The target is chloroplastic translation initiation factor IF-1: MKKQNLIDMEGIVTESPPNAMFRVCLDNGCQVPTHISGKIRRNYVRILPGDRVKVELSPYDLTKGRITYRFRNKRTSGTQQ

The starting binder is an antibody Fv: VH: EVQLVESGGGLVQPGGSLRLSCAASGFTFSDYAMSWVRQAPGKGLEWVSVIYDGGNTDYADSVKGRFTISRHNSKNTLYLQMNSLRAEDTAVYYCARLRSGFDVWGQGTTVTVSS VL: DIVMTQSPSFLSASVGDRVTITCRASQGIYSIFLAWYQQKPGKAPKLLIYAGSLLASGVPSRFSGSGSGTEFTLTISSLQPEDFATYYCQQLFNMSSMTFGQGTKLEIK

Structure prediction before any mutation:
Amino acid sequence: MKKQNLIDMEGIVTESPPNAMFRVCLDNGCQVPTHISGKIRRNYVRILPGDRVKVELSPYDLTKGRITYRFRNKRTSGTQQ
Amino acid sequence: EVQLVESGGGLVQPGGSLRLSCAASGFTFSDYAMSWVRQAPGKGLEWVSVIYDGGNTDYADSVKGRFTISRHNSKNTLYLQMNSLRAEDTAVYYCARLRSGFDVWGQGTTVTVSS
Amino acid sequence: DIVMTQSPSFLSASVGDRVTITCRASQGIYSIFLAWYQQKPGKAPKLLIYAGSLLASGVPSRFSGSGSGTEFTLTISSLQPEDFATYYCQQLFNMSSMTFGQGTKLEIK
């Protein structure tokens, strides 16, 4: 199976817009727009600002990052309504 | 073929307003992030603004609060509303499609801000 | 904002020369977030290289991109007459502020 140069990165969710398009500040400082993966949606994982997440990026479209996992234990900001 | 065509440029006085349009064809417009990039006469490229497929937007600091990017997906059209125009906004304005760089560009439309 | 600084600003070269243009970022970035563009007078820019090293559609193989961290290069292995243009790098590392380098004008000697 061809991997197509997909890249996994970690970061902190900074914005949670009403249309489920999130902004994530990756650990290297990069700020990317992301959507949640079908896996996140099927497992009813709620993503909030401050959550630590794993993001999958493709070199072919950097605007299509996907949140594939939420780490449970660490937050850098408070919970928002 | 994939094509972007800008329109709406012209001569406007300082403090005035202008609305640019960009007609897209040959691709599924609603699937892509879109951007405006400008170039002042004899100068380099300057990113202005982006609107993502989900509707989120970002702006260069030099235009925040004065410019508004928007899109109408059923019309395949990108817009830039420019208010409180200044002489330093004089430039060719390009519409561009964003992926991992700007892979499609229009021909540009010229905005001149002068008394 | 991430400042992208190109060197040289101007370059004179002959057909057949190997040409290297450098782009330096004010902070480290991953090469996946770096793009290069070519612009001829009176024309819109054209994407040459994306993701640091991938050729855009229709771009000849004499163009290549490389680099990491804060320093990136565009190389033209054998300059052709149609390659005389201005070249820009761009970072997409901060997609809230996607800055370009100031440009490198490549002129015929």

Binder residues carry H: or L: for the heavy or light chain, target residues have no prefix, and numbering is sequential along each chain. Every structure and outcome here is a model's prediction, not an experimental measurement.

The site spans strands and loops. The heavy chain meets M21, R23, P33 and much of the loop from P59 to K64. The light chain covers I7, M9 and the stretch from N28 to Q31, and reaches that same loop around L62. The starting design is our first running best.

We begin with H:N56S + L:M95Q. H:N56 rests against M21, while L:M95 lies against L62 and shares a backbone hydrogen bond with Q31. In this model, the pair appears to leave binding about where it was. H:S56 only grazes M21. L:Q95 meets P33 and hydrogen-bonds to the L62 backbone, but the Q31 bond goes, as does one from L:S96 to R23. Gains and losses may cancel.

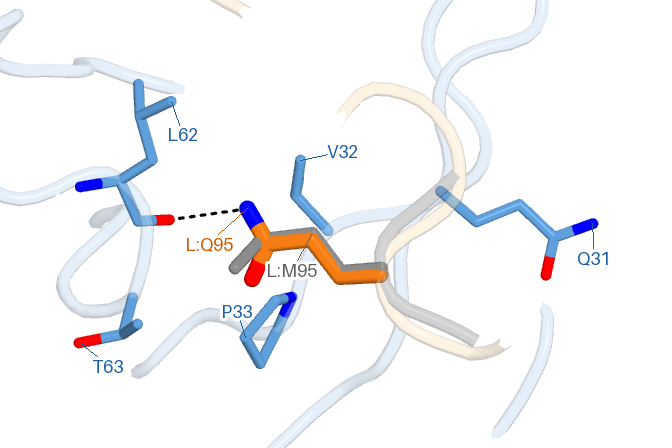
L:M95Q near Q31, P33 and L62, with the old side chain gray, the new one orange and target residues blue. Only one of the repeated predictions is pictured each time, with dashes for its possible hydrogen bonds; a bond that most other predictions lack is treated as absent in the text.

Take L:I32L + L:S97K. L:I32, in CDR-L1, touches I7, P59 and L62; L:S97 has no lasting target contact. My read of the prediction: probably a gain in affinity, so both edits are carried forward. The contacts do not explain it. Leucine keeps the same partners, lysine finds none, and the binder loses contacts from L:F33 to L57 and L:A51 to P59, plus the L:M95 backbone bond to Q31.

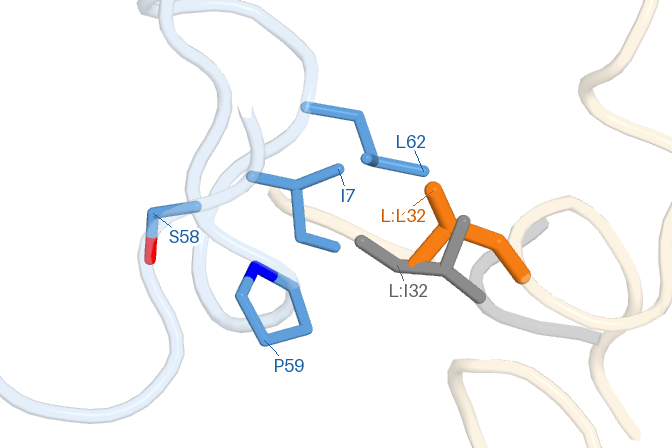
L:I32L beside I7, P59 and L62.

In H:Y32D + H:G55S, both old residues are peripheral: H:Y32 brushes D61 and K64, and H:G55 brushes N19. So, this variant versus the running best: they are predicted to bind about the same. The aspartate sits near the like-charged D61, and the H:D53 salt bridge to K64 and H:G54 bond to N19 disappear. Hydrogen bonds gained elsewhere, to R23 and Q31, may compensate.

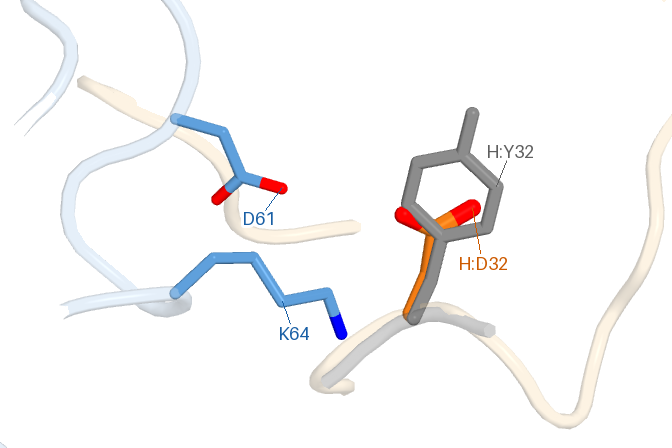
H:Y32D beside D61 and K64.

H:Y32F + H:G55R replaces the same lightly engaged residues. Relative to the running best, it is likely neutral for predicted binding. Phenylalanine just reaches D61, and arginine just reaches N19. The H:D53 and H:G54 interactions again drop out, while L:M95 regains its Q31 bond. These positions seem tolerant, perhaps because neither buries much surface against the target.

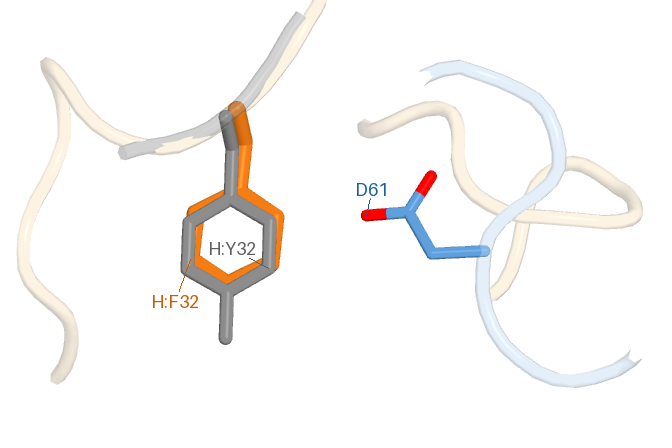
H:Y32F beside D61.

Now consider H:D31N + L:S96N. H:D31 has a backbone hydrogen bond to K64, and L:S96 skims R23. In this model, the edits appear to make binding neither better nor worse. Each asparagine reproduces the old contact. A bond made through the backbone need not depend on side-chain charge, which may explain the tolerance at H:31.

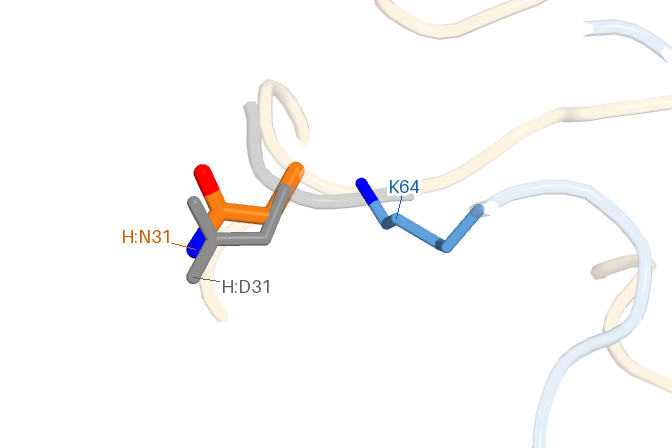
H:D31N beside K64.

H:N56R alters the CDR-H2 residue lying against M21. My read here: probably no real difference in computed affinity. Arginine forms a salt bridge with E15 but also approaches the positive R23, while L:M95 and L:S96 recover their bonds to Q31 and R23. Repulsion and the lost M21 packing plausibly offset these gains, so judge a new charge against all its neighbors.

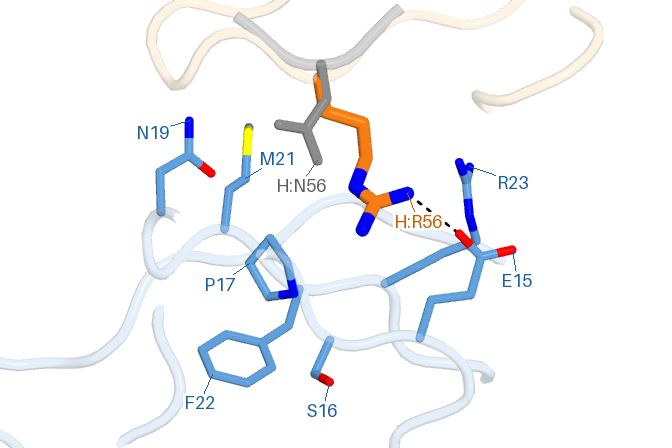
H:N56R among E15, M21 and R23.

Next is H:S100G + L:L32I. H:S100, in CDR-H3, hydrogen-bonds to the backbone of P59, D61 and L62 and sits against L62. L:L32 touches I7, P59 and L62. Set against the running best, the variant is predicted to bind far more weakly. Isoleucine keeps leucine's partners, but glycine offers only a backbone bond to Y60. Losing the serine hydroxyl that holds this target loop is the likelier cause, though the edits are not separated.

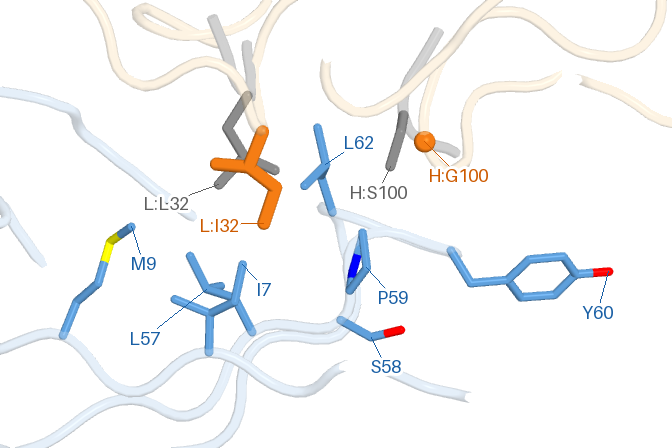
H:S100G + L:L32I around I7, P59, Y60 and L62.

H:Y32S + L:L32I replaces the tyrosine at the fringe of D61 and K64, along with that same leucine against I7, P59 and L62. The pair is expected to be about neutral for binding relative to the running best. H:S32 makes no stable contact, L:I32 keeps the same partners, and the light chain gains contacts with P59, Y60 and Q31. Isoleucine is tolerated here, which strengthens the suspicion that H:S100G drives the previous loss.

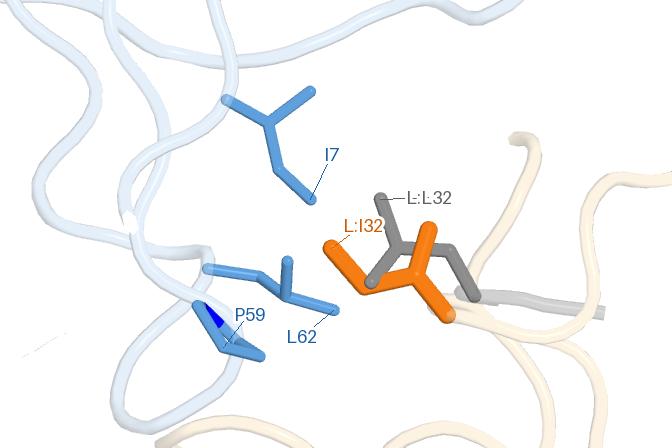
L:L32I beside I7, P59 and L62.

L:S96W changes a CDR-L3 serine that only skims R23. In this model, the edit appears to leave the binder far better at binding the target, and it joins the running best. Tryptophan spreads over M21, R23, Q31 and P33. Its neighbors engage too: L:N94 meets Q31, and L:M95 reaches V32 and restores its backbone bond to Q31. The broad ring probably covers strand surface that serine and asparagine are too small to reach, helping to seat the whole loop.

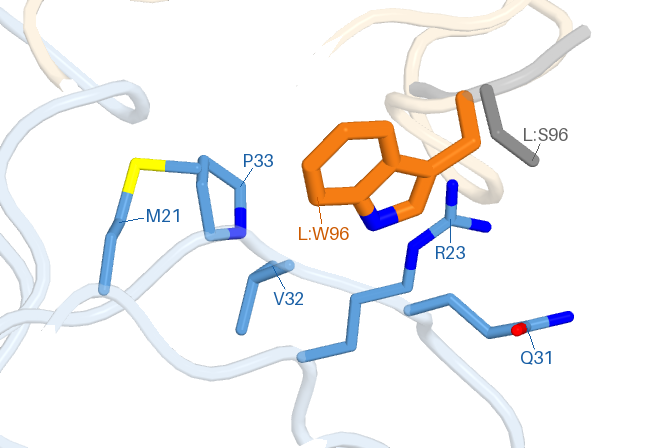
L:S96W among M21, R23, Q31 and P33.

Turn to L:Y50W + L:F93M. The framework residue L:Y50 leans on Y60. L:F93 lies along N28, G29 and C30 and pairs its backbone with that of Q31. My read on these edits: probably a gain in predicted affinity, and both are kept. Tryptophan still meets Y60, methionine retains everything except N28, and L:L32 loses I7. A larger ring or a more flexible side chain might fit better, but the contacts show no clear cause, and neither edit can take sole credit.

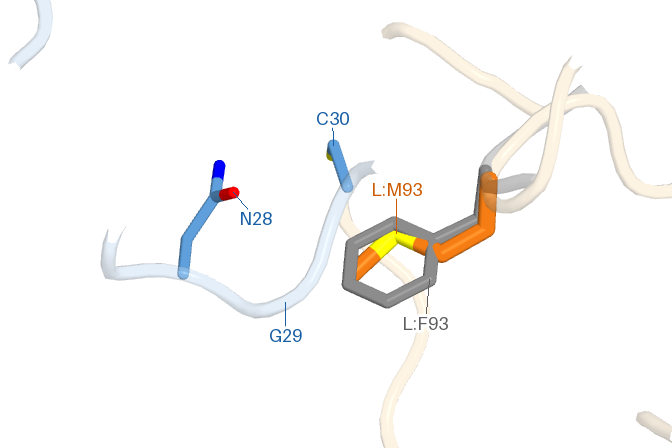
L:F93M beside N28, G29 and C30.

In H:Y52Q + L:L32W, the old tyrosine contacts M21, P33 and T63, and the old leucine contacts P59 and L62. So, variant versus running best: the variant is modelled as the weaker binder. Glutamine keeps M21 and P33 but loses T63, while tryptophan adds I7, M9, L57 and S58. The missing ring at H:52, crowding at L:32, or both could be responsible. Touching more residues does not guarantee a better fit.

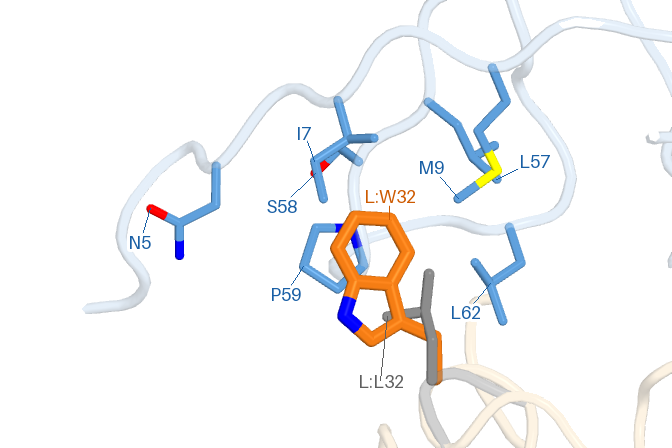
L:L32W among I7, M9, L57, P59 and L62.

H:Y52G + H:R99Q edits that tyrosine over M21, P33 and T63, together with H:R99, which lies against D61 and bonds backbone to backbone with L62. Relative to the running best, the pair is predicted to be strongly detrimental to binding. H:Q99 preserves arginine's contacts, but H:G52 scarcely reaches M21, and L:M95 loses V32 and T63. A gap left by the ring is a plausible cause, although removing positive charge beside D61 may also matter.

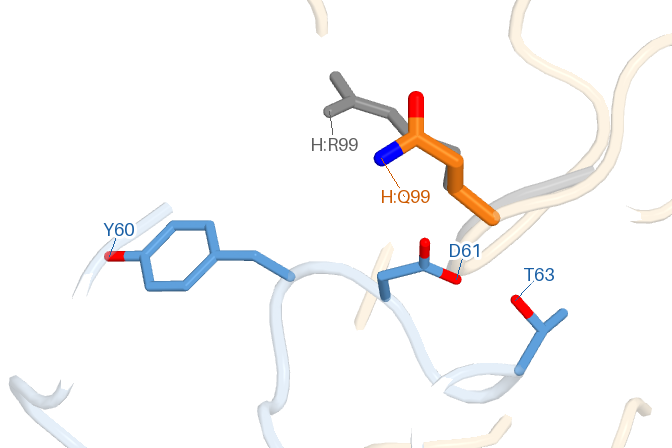
H:R99Q near Y60, D61 and T63.

Consider H:D31Y + L:M93Q. H:D31 has its backbone bond to K64; L:M93 covers G29 and C30 and has a backbone bond to Q31. In this model, binding appears essentially unchanged. All those contacts survive, tyrosine adds packing against K64, and glutamine hydrogen-bonds to the N28 backbone. The additions may earn little because a surface hydrogen bond often just replaces one with water.

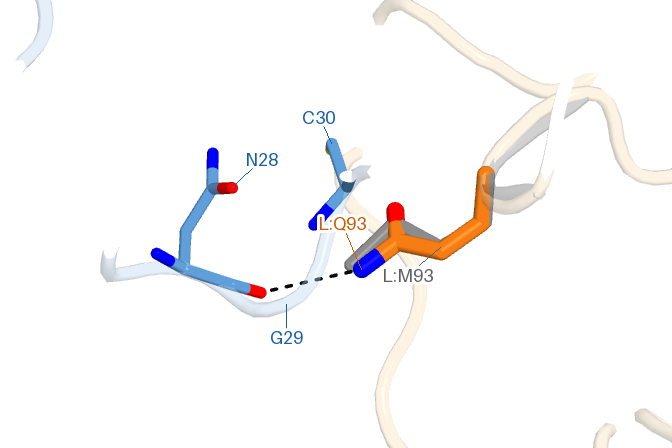
L:M93Q beside N28, G29 and C30.

H:Y52F + L:F33D changes two aromatics: H:Y52 against M21, P33 and T63, and L:F33 against C30, V32 and L62. Here's my read: probably a large loss in predicted affinity. H:F52 keeps tyrosine's partners, whereas L:D33 hardly reaches C30 and L62. The H:D58 salt bridge to R23 and the L:M95 contact with V32 also vanish. Placing a carboxylate in a hydrophobic patch is the likelier problem, though a role for the tyrosine hydroxyl is not excluded.

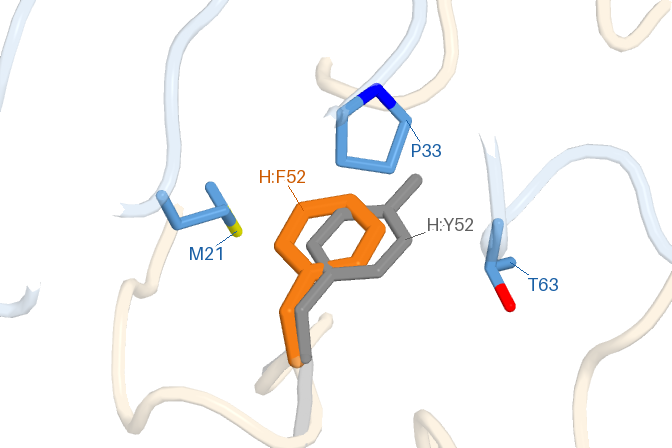
H:Y52F beside M21, P33 and T63.

L:N94T replaces a CDR-L3 asparagine resting against Q31. Compared with the running best, this variant is computed to bind more weakly. Threonine keeps that contact and adds a hydrogen bond to Q31, and L:W96 gains V32, but L:M93 loses G29 and L:M95 loses T63. Threonine branches close to the backbone, so it may shift the loop at its neighbors' expense.

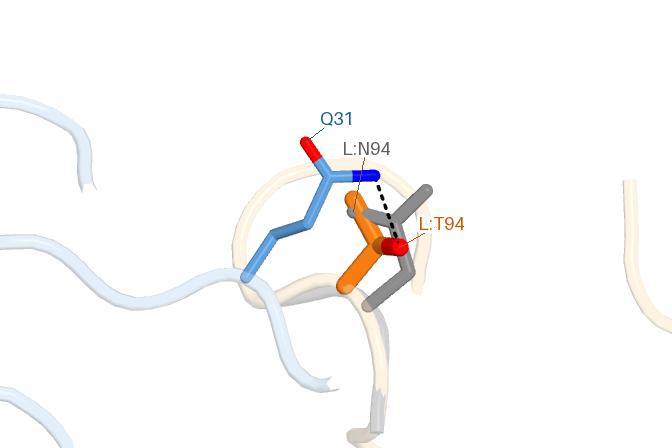
L:N94T beside Q31.

H:D58N + L:N94T combines that edit beside Q31 with a change to the aspartate that forms a salt bridge with R23. The pair is likely detrimental to predicted binding, relative to the running best. H:N58 has no lasting target contact, and L:T94 touches Q31 without the added hydrogen bond. The lost bridge may contribute, but L:N94T is unfavorable alone, so the cost of H:D58N remains uncertain.

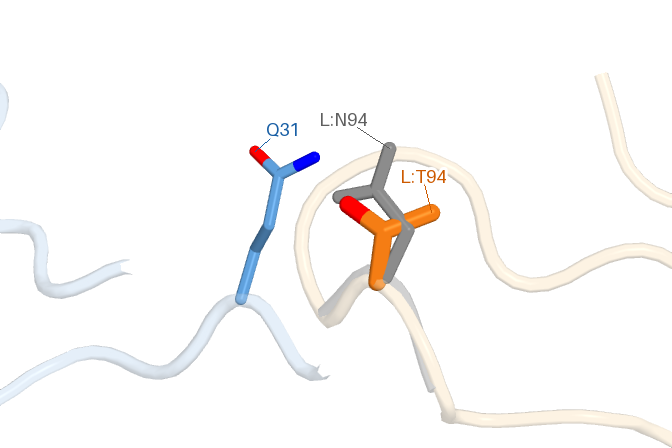
L:N94T, from the paired variant, beside Q31.

The overall best carries L:I32L + L:Y50W + L:F93M + L:S96W + L:S97K, with the heavy chain unchanged. It is predicted to bind far better than the start, and its interface is modelled with confidence.

Its sequence is: VH: EVQLVESGGGLVQPGGSLRLSCAASGFTFSDYAMSWVRQAPGKGLEWVSVIYDGGNTDYADSVKGRFTISRHNSKNTLYLQMNSLRAEDTAVYYCARLRSGFDVWGQGTTVTVSS VL: DIVMTQSPSFLSASVGDRVTITCRASQGIYSLFLAWYQQKPGKAPKLLIWAGSLLASGVPSRFSGSGSGTEFTLTISSLQPEDFATYYCQQLMNMWKMTFGQGTKLEIK

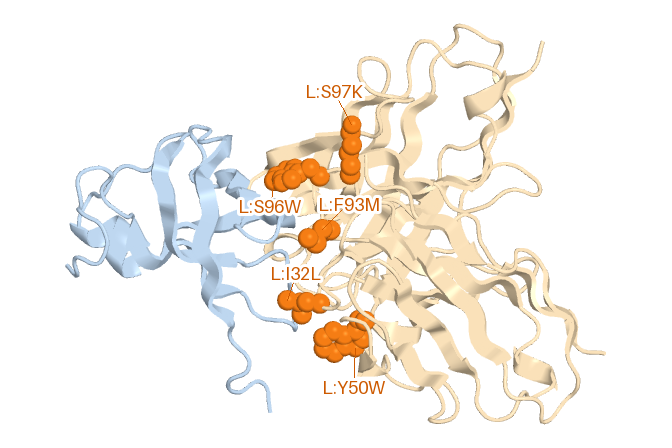
The final complex, with the target pale blue, the binder pale orange and side chains that differ from the start as orange spheres.

What does this target want from a binder? Most clearly, the predictions favor a large aromatic at L:96, covering R23, Q31 and P33. Around it they favor asparagine at L:94 and a CDR-L3 whose backbone pairs with Q31 through L:93 and L:95. Paired edits suggest keeping a small hydrogen-bonding serine at H:100 for the P59 to L62 backbone, an aromatic at H:52 over M21, P33 and T63, and a hydrophobic ring at L:33 against C30, V32 and L62. L:L32 with L:K97, and L:W50 with L:M93, are supported only as pairs. Aspartate at H:58 complements R23, though its contribution is not isolated.

H:31, H:32, H:55 and H:56 accept the substitutions tried without evident benefit. The predictions argue against threonine at L:94 and, less directly, against glycine at H:52 or H:100, negative charge at L:33, and trading the ring at H:52 for extra bulk at L:32.